# Designing a minibinder for an Acidimicrobiia response regulator

The target is a response regulator, or possibly one domain of it, from an Acidimicrobiia bacterium.

Target sequence: MARLLVCEDSPVIQKLIDMCLQPMGIEIEFHADGAEGLQSALANPPDAMVLDIGLPSMNGWEVLTELRKQPQTKSVPVMVLTAHGRHMVARQADAHEADAALSKPFNPTEFRMAVTRLIEKQAA

Starting binder: DPFRDLDDDERYFYRQFLLLLRTLAREAARNGNTKEIRAILRYAFFYGFQLGDDDIVVAIFFLARRGRRDDDDDLDDLFYAWRRRRRRRR

Here is the predicted structure of the unmutated complex.
Amino acid sequence: MARLLVCEDSPVIQKLIDMCLQPMGIEIEFHADGAEGLQSALANPPDAMVLDIGLPSMNGWEVLTELRKQPQTKSVPVMVLTAHGRHMVARQADAHEADAALSKPFNPTEFRMAVTRLIEKQAA
Amino acid sequence: DPFRDLDDDERYFYRQFLLLLRTLAREAARNGNTKEIRAILRYAFFYGFQLGDDDIVVAIFFLARRGRRDDDDDLDDLFYAWRRRRRRRR
Repeated sequence: MARLLVCEDSPVIQKLIDMCLQPMGIEIEFHADGAEGLQSALANPPDAMVLDIGLPSMNGWEVLTELRKQPQTKSVPVMVLTAHGRHMVARQADAHEADAALSKPFNPTEFRMAVTRLIEKQAA
Repeated sequence: DPFRDLDDDERYFYRQFLLLLRTLAREAARNGNTKEIRAILRYAFFYGFQLGDDDIVVAIFFLARRGRRDDDDDLDDLFYAWRRRRRRRR
């Protein structure tokens, strides 16, 4: 069973993500705090991660930077979520070492397919 | 239209998602949590969901955005696109 770690501080968005991914039968671990998500990933590397950029304490870019520094997590596939803007999505394309990026609000089917690809990347 | 070619499983998922948003909207309104109301409206407008009576939803939108200071948010654009689609159905 694949394990997905999600860093997202909004309870509404956490529930949305849970519903989007429910059909996949994967284990989802939510963290509202980026630093706690990072510590969990370092202690037990997940098969993939979804990072909200706009986290309150340690933003998703900071988390991603730290993941890429550590041997046990530097290859973990990561999709970033951004709250806004085609410019932010384009900057995600320039983002250092993110594997995918999606804007919020997201299409549930597109989100599920993106997560599926992310997890399949790890298995390859 | 992100919903136009849905199979039965997809329709069931989106119906359950709509019901979840309605529940969360009632809770946020009871608690006066305008940040969560705006988040819920953003998703409802994006998906074209009917959270309740359109006139009430419009009133809630204008009340909930009153405290917002960030104008680069696409909530207004989503609201007006949603309102145009609702008017066409009538």

All structures and effects here come from comparing computed predictions of the complex, not from measurements.

## Step 1: Y14E and F17M

With Y14E and F17M in the binder's first helix, the modelled interface improves, and this design becomes the reference. Y14 lay against target P108, whereas the glutamate finds no lasting partner. M17 keeps the phenylalanine's contacts with target L16 and M19, and binder Q16 now reaches M19 too. A flexible side chain may fit this greasy patch more easily, though neither edit is tested alone.

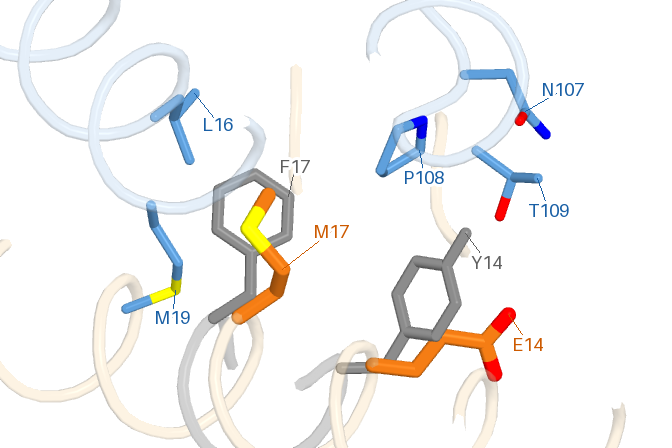
F17M and Y14E near target L16, M19 and P108, with old side chains in gray, new ones in orange and target residues in blue. Only one of the repeated predictions is pictured each time, with dashes for its possible hydrogen bonds; the description keeps to bonds found in a majority of the models.

## Step 2: L24I and Y47H

This pair scores far below the reference, and the binder can no longer be placed reliably. L24 rested on target V12 and K15, while Y47, in helix 2, touched target P108 and hydrogen-bonded to the F106 backbone. Histidine may be too short to make that bond, and isoleucine branches differently from leucine; either could matter.

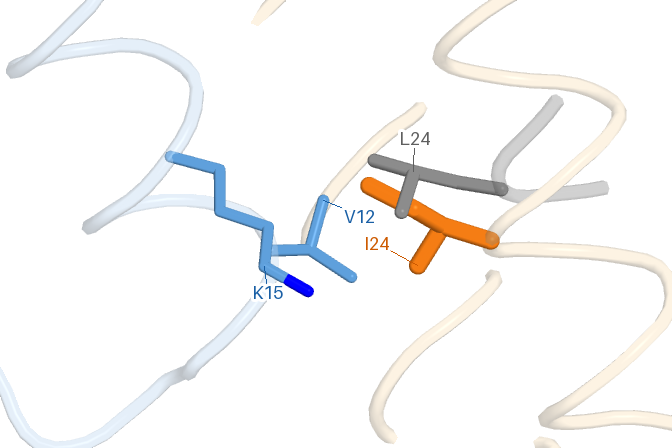
L24I beside target V12 and K15, with the variant superposed on the earlier pose.

## Step 3: Y47E

Y47E alone is predicted to destabilize the complex severely, leaving its arrangement uncertain. Glutamate has no ring to lay against target P108 and ordinarily cannot donate a hydrogen bond. Like histidine, it probably fails to reproduce the tyrosine's reach to the target F106 backbone.

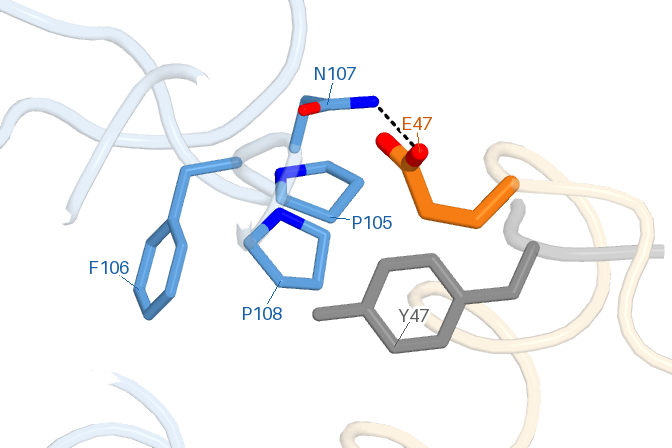
Y47E next to target F106 and P108.

## Step 4: L21S and I40R

The modelled interface deteriorates sharply with L21S and I40R, and no dependable binding mode emerges. L21 covered target L16, and I40 covered target V12. A small hydroxyl and a long cation both seem poor partners for these aliphatic side chains.

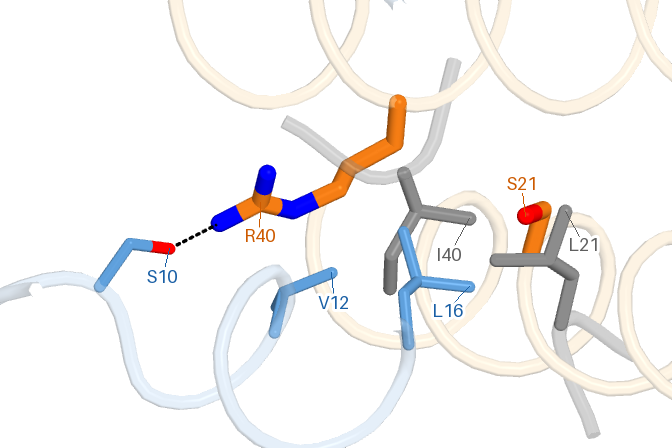
I40R and L21S with target V12 and L16.

## Step 5: M17D, L20H, L24I and Y43N

Together these edits are expected to reduce affinity greatly, and the binder's position becomes uncertain. Binder residues 17, 20 and 24 lined the target helix bearing V12, K15, L16 and M19, while Y43 spanned target I13, L16, P105 and F106. Making so much of this face polar plausibly costs hydrophobic burial.

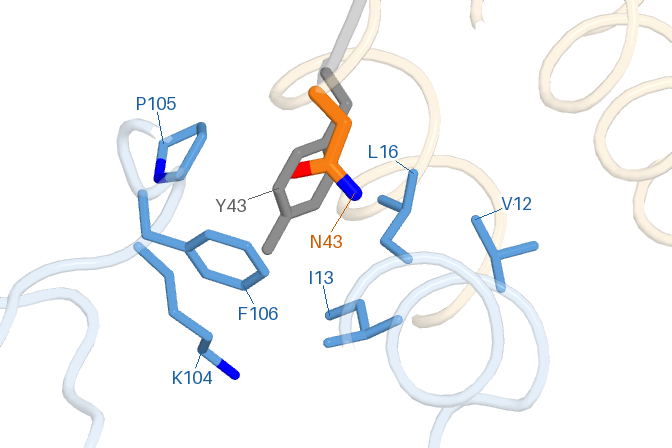
Y43N among target I13, L16, P105 and F106, with the variant superposed on the earlier pose.

## Step 6: M17L

M17L scores above the reference and replaces it. The leucine keeps methionine's contact with target M19 but loses the one with L16, so the contacts do not explain the gain. Leucine favors helices and has less conformational freedom to give up on binding, which may help.

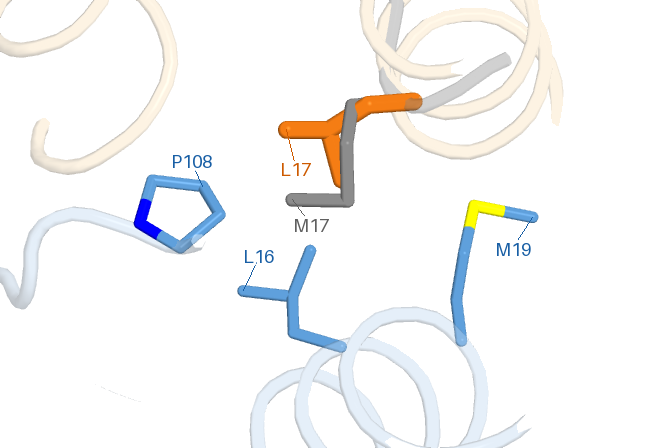
M17L near target L16, M19 and P108.

## Step 7: F13V and L78F

With F13V and L78F, the design falls far below the reference and has no trustworthy docked position. F13 bridged target M19, C20 and P108, a span valine is probably too short to cover. In helix 4, L78 touched target P105, where a larger ring might also cause trouble.

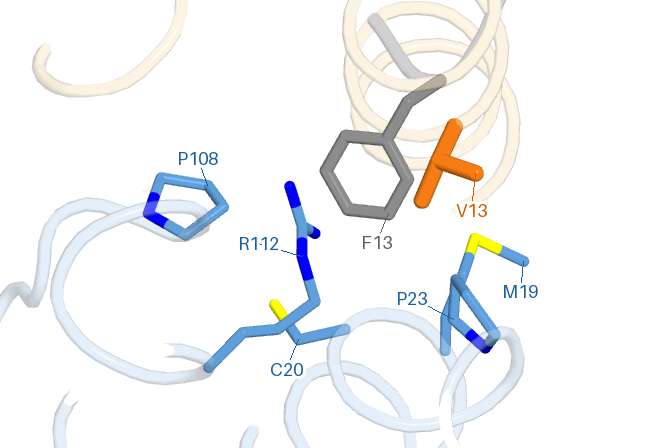
F13V facing target M19, C20 and P108.

## Step 8: Y43F and Q50M

Y43F and Q50M are predicted to stabilize the complex, and both are carried forward. F43 retains the tyrosine's contacts with target I13, L16, P105 and F106 and adds K104. Shedding the hydroxyl may suit this largely nonpolar site. Binder loop residue 50 has no persistent target contact before or after, though an indirect contribution is possible.

Elsewhere, binder E10 gains a hydrogen bond to target T109, binder E14 and L17 reach target P108, and binder L78 leaves target P105.

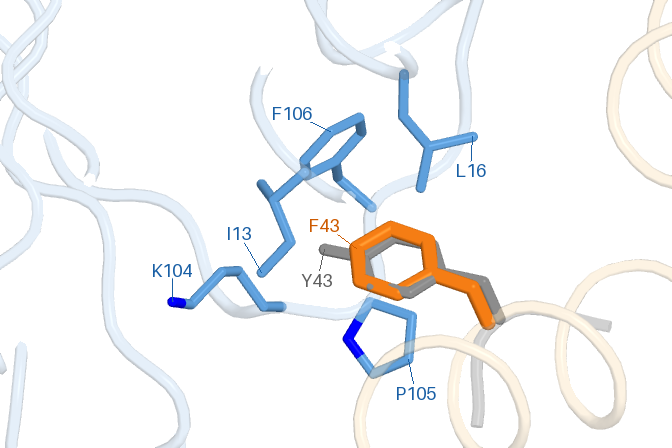
Y43F surrounded by target I13, L16, K104, P105 and F106.

## Step 9: E10N, E14D, L17F and E36K

These edits score far below the reference, with no reliable placement of the binder. E10 hydrogen-bonded to target T109, E14 touched target P108, and L17 met both P108 and M19. E36, in helix 2, hydrogen-bonded to target S10 and the V12 backbone at the start of a helix. An acid suits such a site, so reversing its charge is one plausible culprit among several.

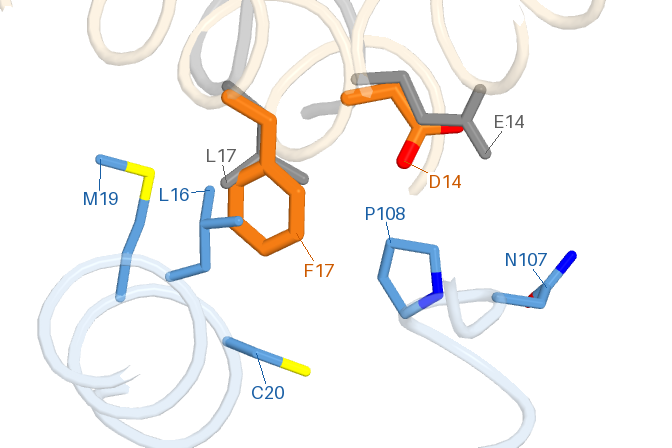
L17F and E14D near target M19 and P108.

## Step 10: R26K, A39I, G52Q and L75I

This combination is expected to enhance affinity and becomes the reference. A39 touched only target I13; the larger isoleucine also reaches V12, and binder L17 picks up target C20. Binder positions 26, 52 and 75 make no sustained target contact in either form. Fuller hydrophobic packing at 39 is the natural reading, but the credit belongs to the set.

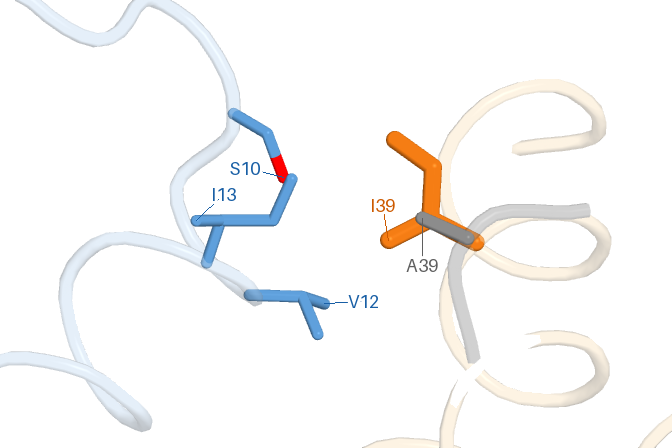
A39I beside target V12 and I13.

## Step 11: F13Y and Q16N

The modelled interface deteriorates markedly with F13Y and Q16N. Y13 touches target P23 in place of M19, C20 and P108, and the shorter N16 only grazes target M19, which glutamine contacted more fully. The added hydroxyl may steer the ring out of its nonpolar seat.

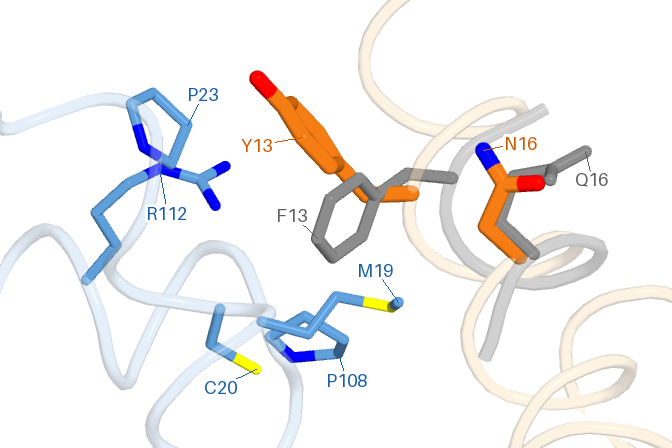
F13Y and Q16N around target M19, C20, P23 and P108.

## Step 12: F46L and G48A

F46L with G48A scores well below the reference. L46 still meets target P105 and F106, and binder residue 48 stays clear of the target. Binder M50 gains target N107, while binder L17 loses target C20. These modest shifts hardly explain so large a drop; leucine may cover the target's rings less well, or the new methyl may disturb the binder's fold.

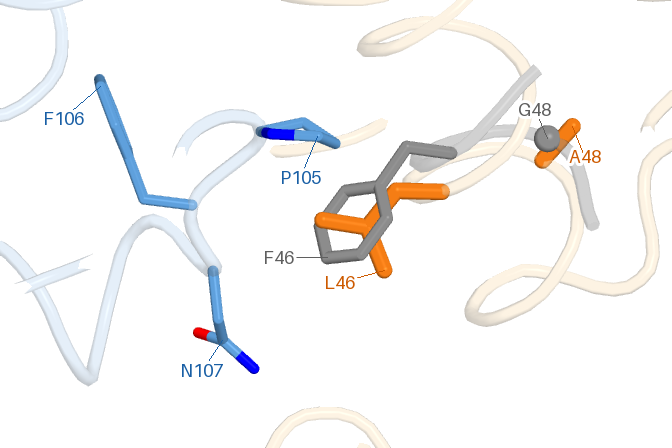
F46L and G48A by target P105, F106 and N107.

## Step 13: E10P, L24D, F43L and F46L

This set is predicted to destabilize the complex greatly, and the model settles on no convincing arrangement. E10 only brushed target T109, but proline could distort the binder's first helix. Aspartate puts a charge where L24 met target V12 and K15, and the leucines remove the rings that covered target P105 and F106.

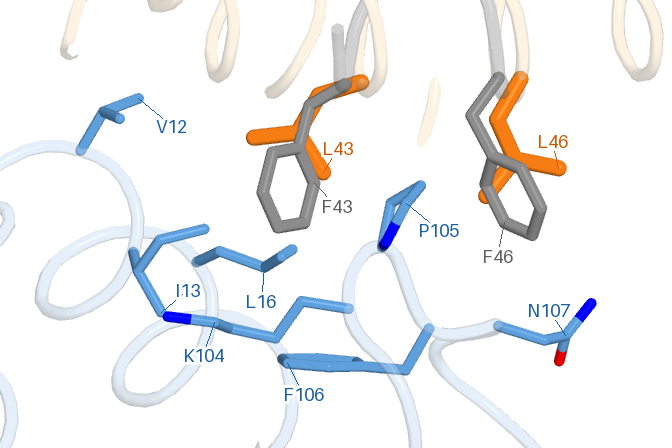
F43L and F46L opposite target I13, L16, P105 and F106.

## Step 14: F13L, L17F, L21M and L24A

Although all remain hydrophobic, these edits are expected to reduce affinity substantially. F17 and M21 keep their predecessors' partners, but L13 loses target M19 and C20, retaining P108, and A24 loses target K15, retaining V12. Binder L20 and I39 also let go of target M19 and V12, respectively. New contacts from binder E10 to target P108 and binder F43 to target K104 apparently cannot offset the thinner coverage.

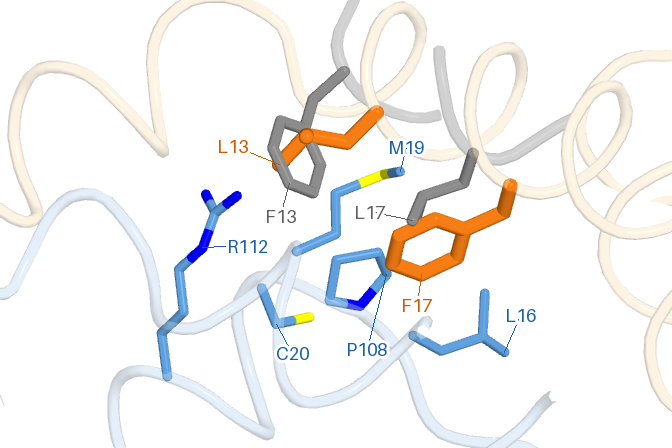
L17F and F13L near target L16, M19, C20 and P108.

## Step 15: F13W, L21E, L24F and E36T

The result falls far below the reference, with the binder's placement unresolved. Larger rings at 13 and 24 may crowd the target M19 and V12 patches, glutamate replaces the leucine that covered target L16, and threonine probably cannot reproduce E36's hydrogen bonds to target S10 and V12.

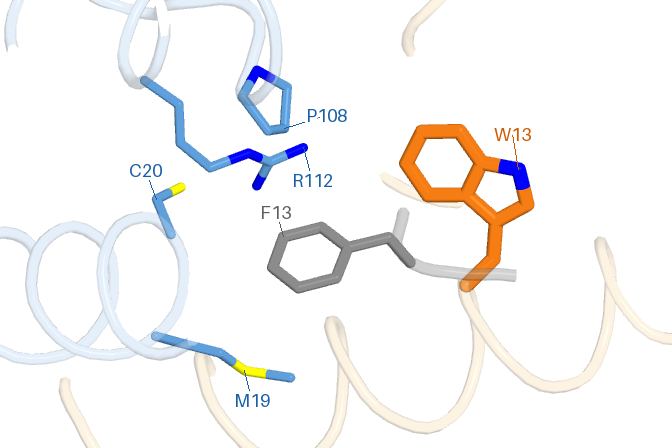
F13W by target M19, C20 and P108, with the variant superposed on the earlier pose.

## Step 16: F3Y

F3Y leaves the modelled interface essentially unchanged and is not kept. Neither ring engages the target consistently from this binder loop, which fits the neutral result.

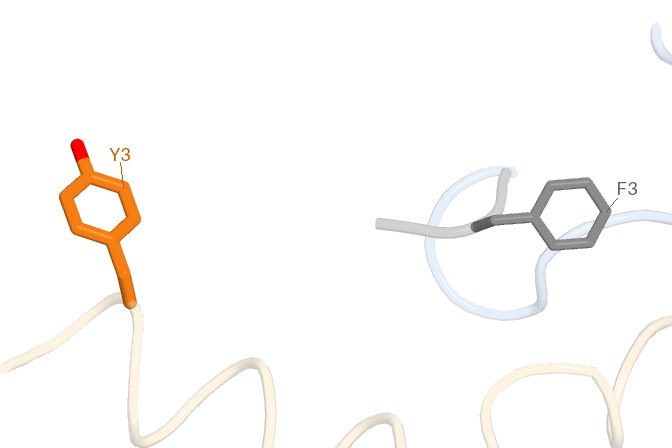
F3Y, with the old binder superposed on the new pose and no target residue close enough to draw.

## The final design

The best design is the reference from step 10, carrying Y14E, F17L, R26K, A39I, Y43F, Q50M, G52Q and L75I. It scores far above the start, and its interface is predicted with confidence.

Final binder: DPFRDLDDDERYFERQLLLLLRTLAKEAARNGNTKEIRIILRFAFFYGFMLQDDDIVVAIFFLARRGRRDDDDDIDDLFYAWRRRRRRRR

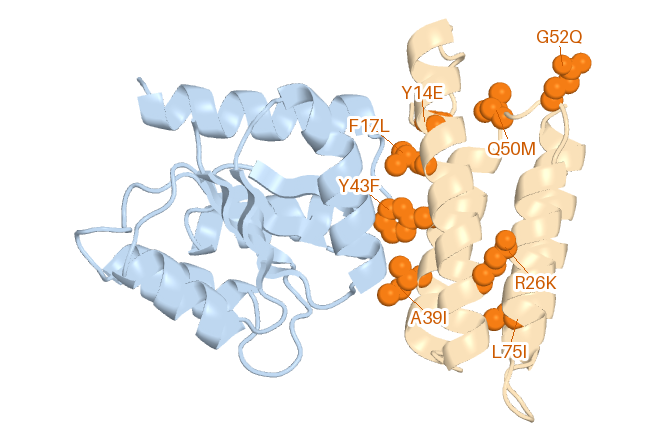
The final complex, with the target in pale blue, the binder in pale orange and side chains that differ from the start as orange spheres.

## What this target wants

The predictions favor a hydrophobic face built from two binder helices. On helix 1, F13 and L17 bridge target M19, C20 and P108, while binder L20, L21 and L24 follow the target helix from V12 to M19. On helix 2, aliphatic I39 and I40 cover target V12, and aromatic F43 and F46 cover target P105 and F106, with F43 also reaching I13 and L16.

The favored polar contacts come from binder Y47, hydrogen-bonded to the target F106 backbone; binder E36, bonded to target S10 and the V12 backbone; and binder K35, in a salt bridge with target D9.

The predictions argue against putting charged or small polar side chains on the hydrophobic face, resizing binder F13 or L24, shrinking F46, or replacing E36 or Y47. Of these warnings, only Y47E rests on an isolated edit; the rest come from combinations and are less certain.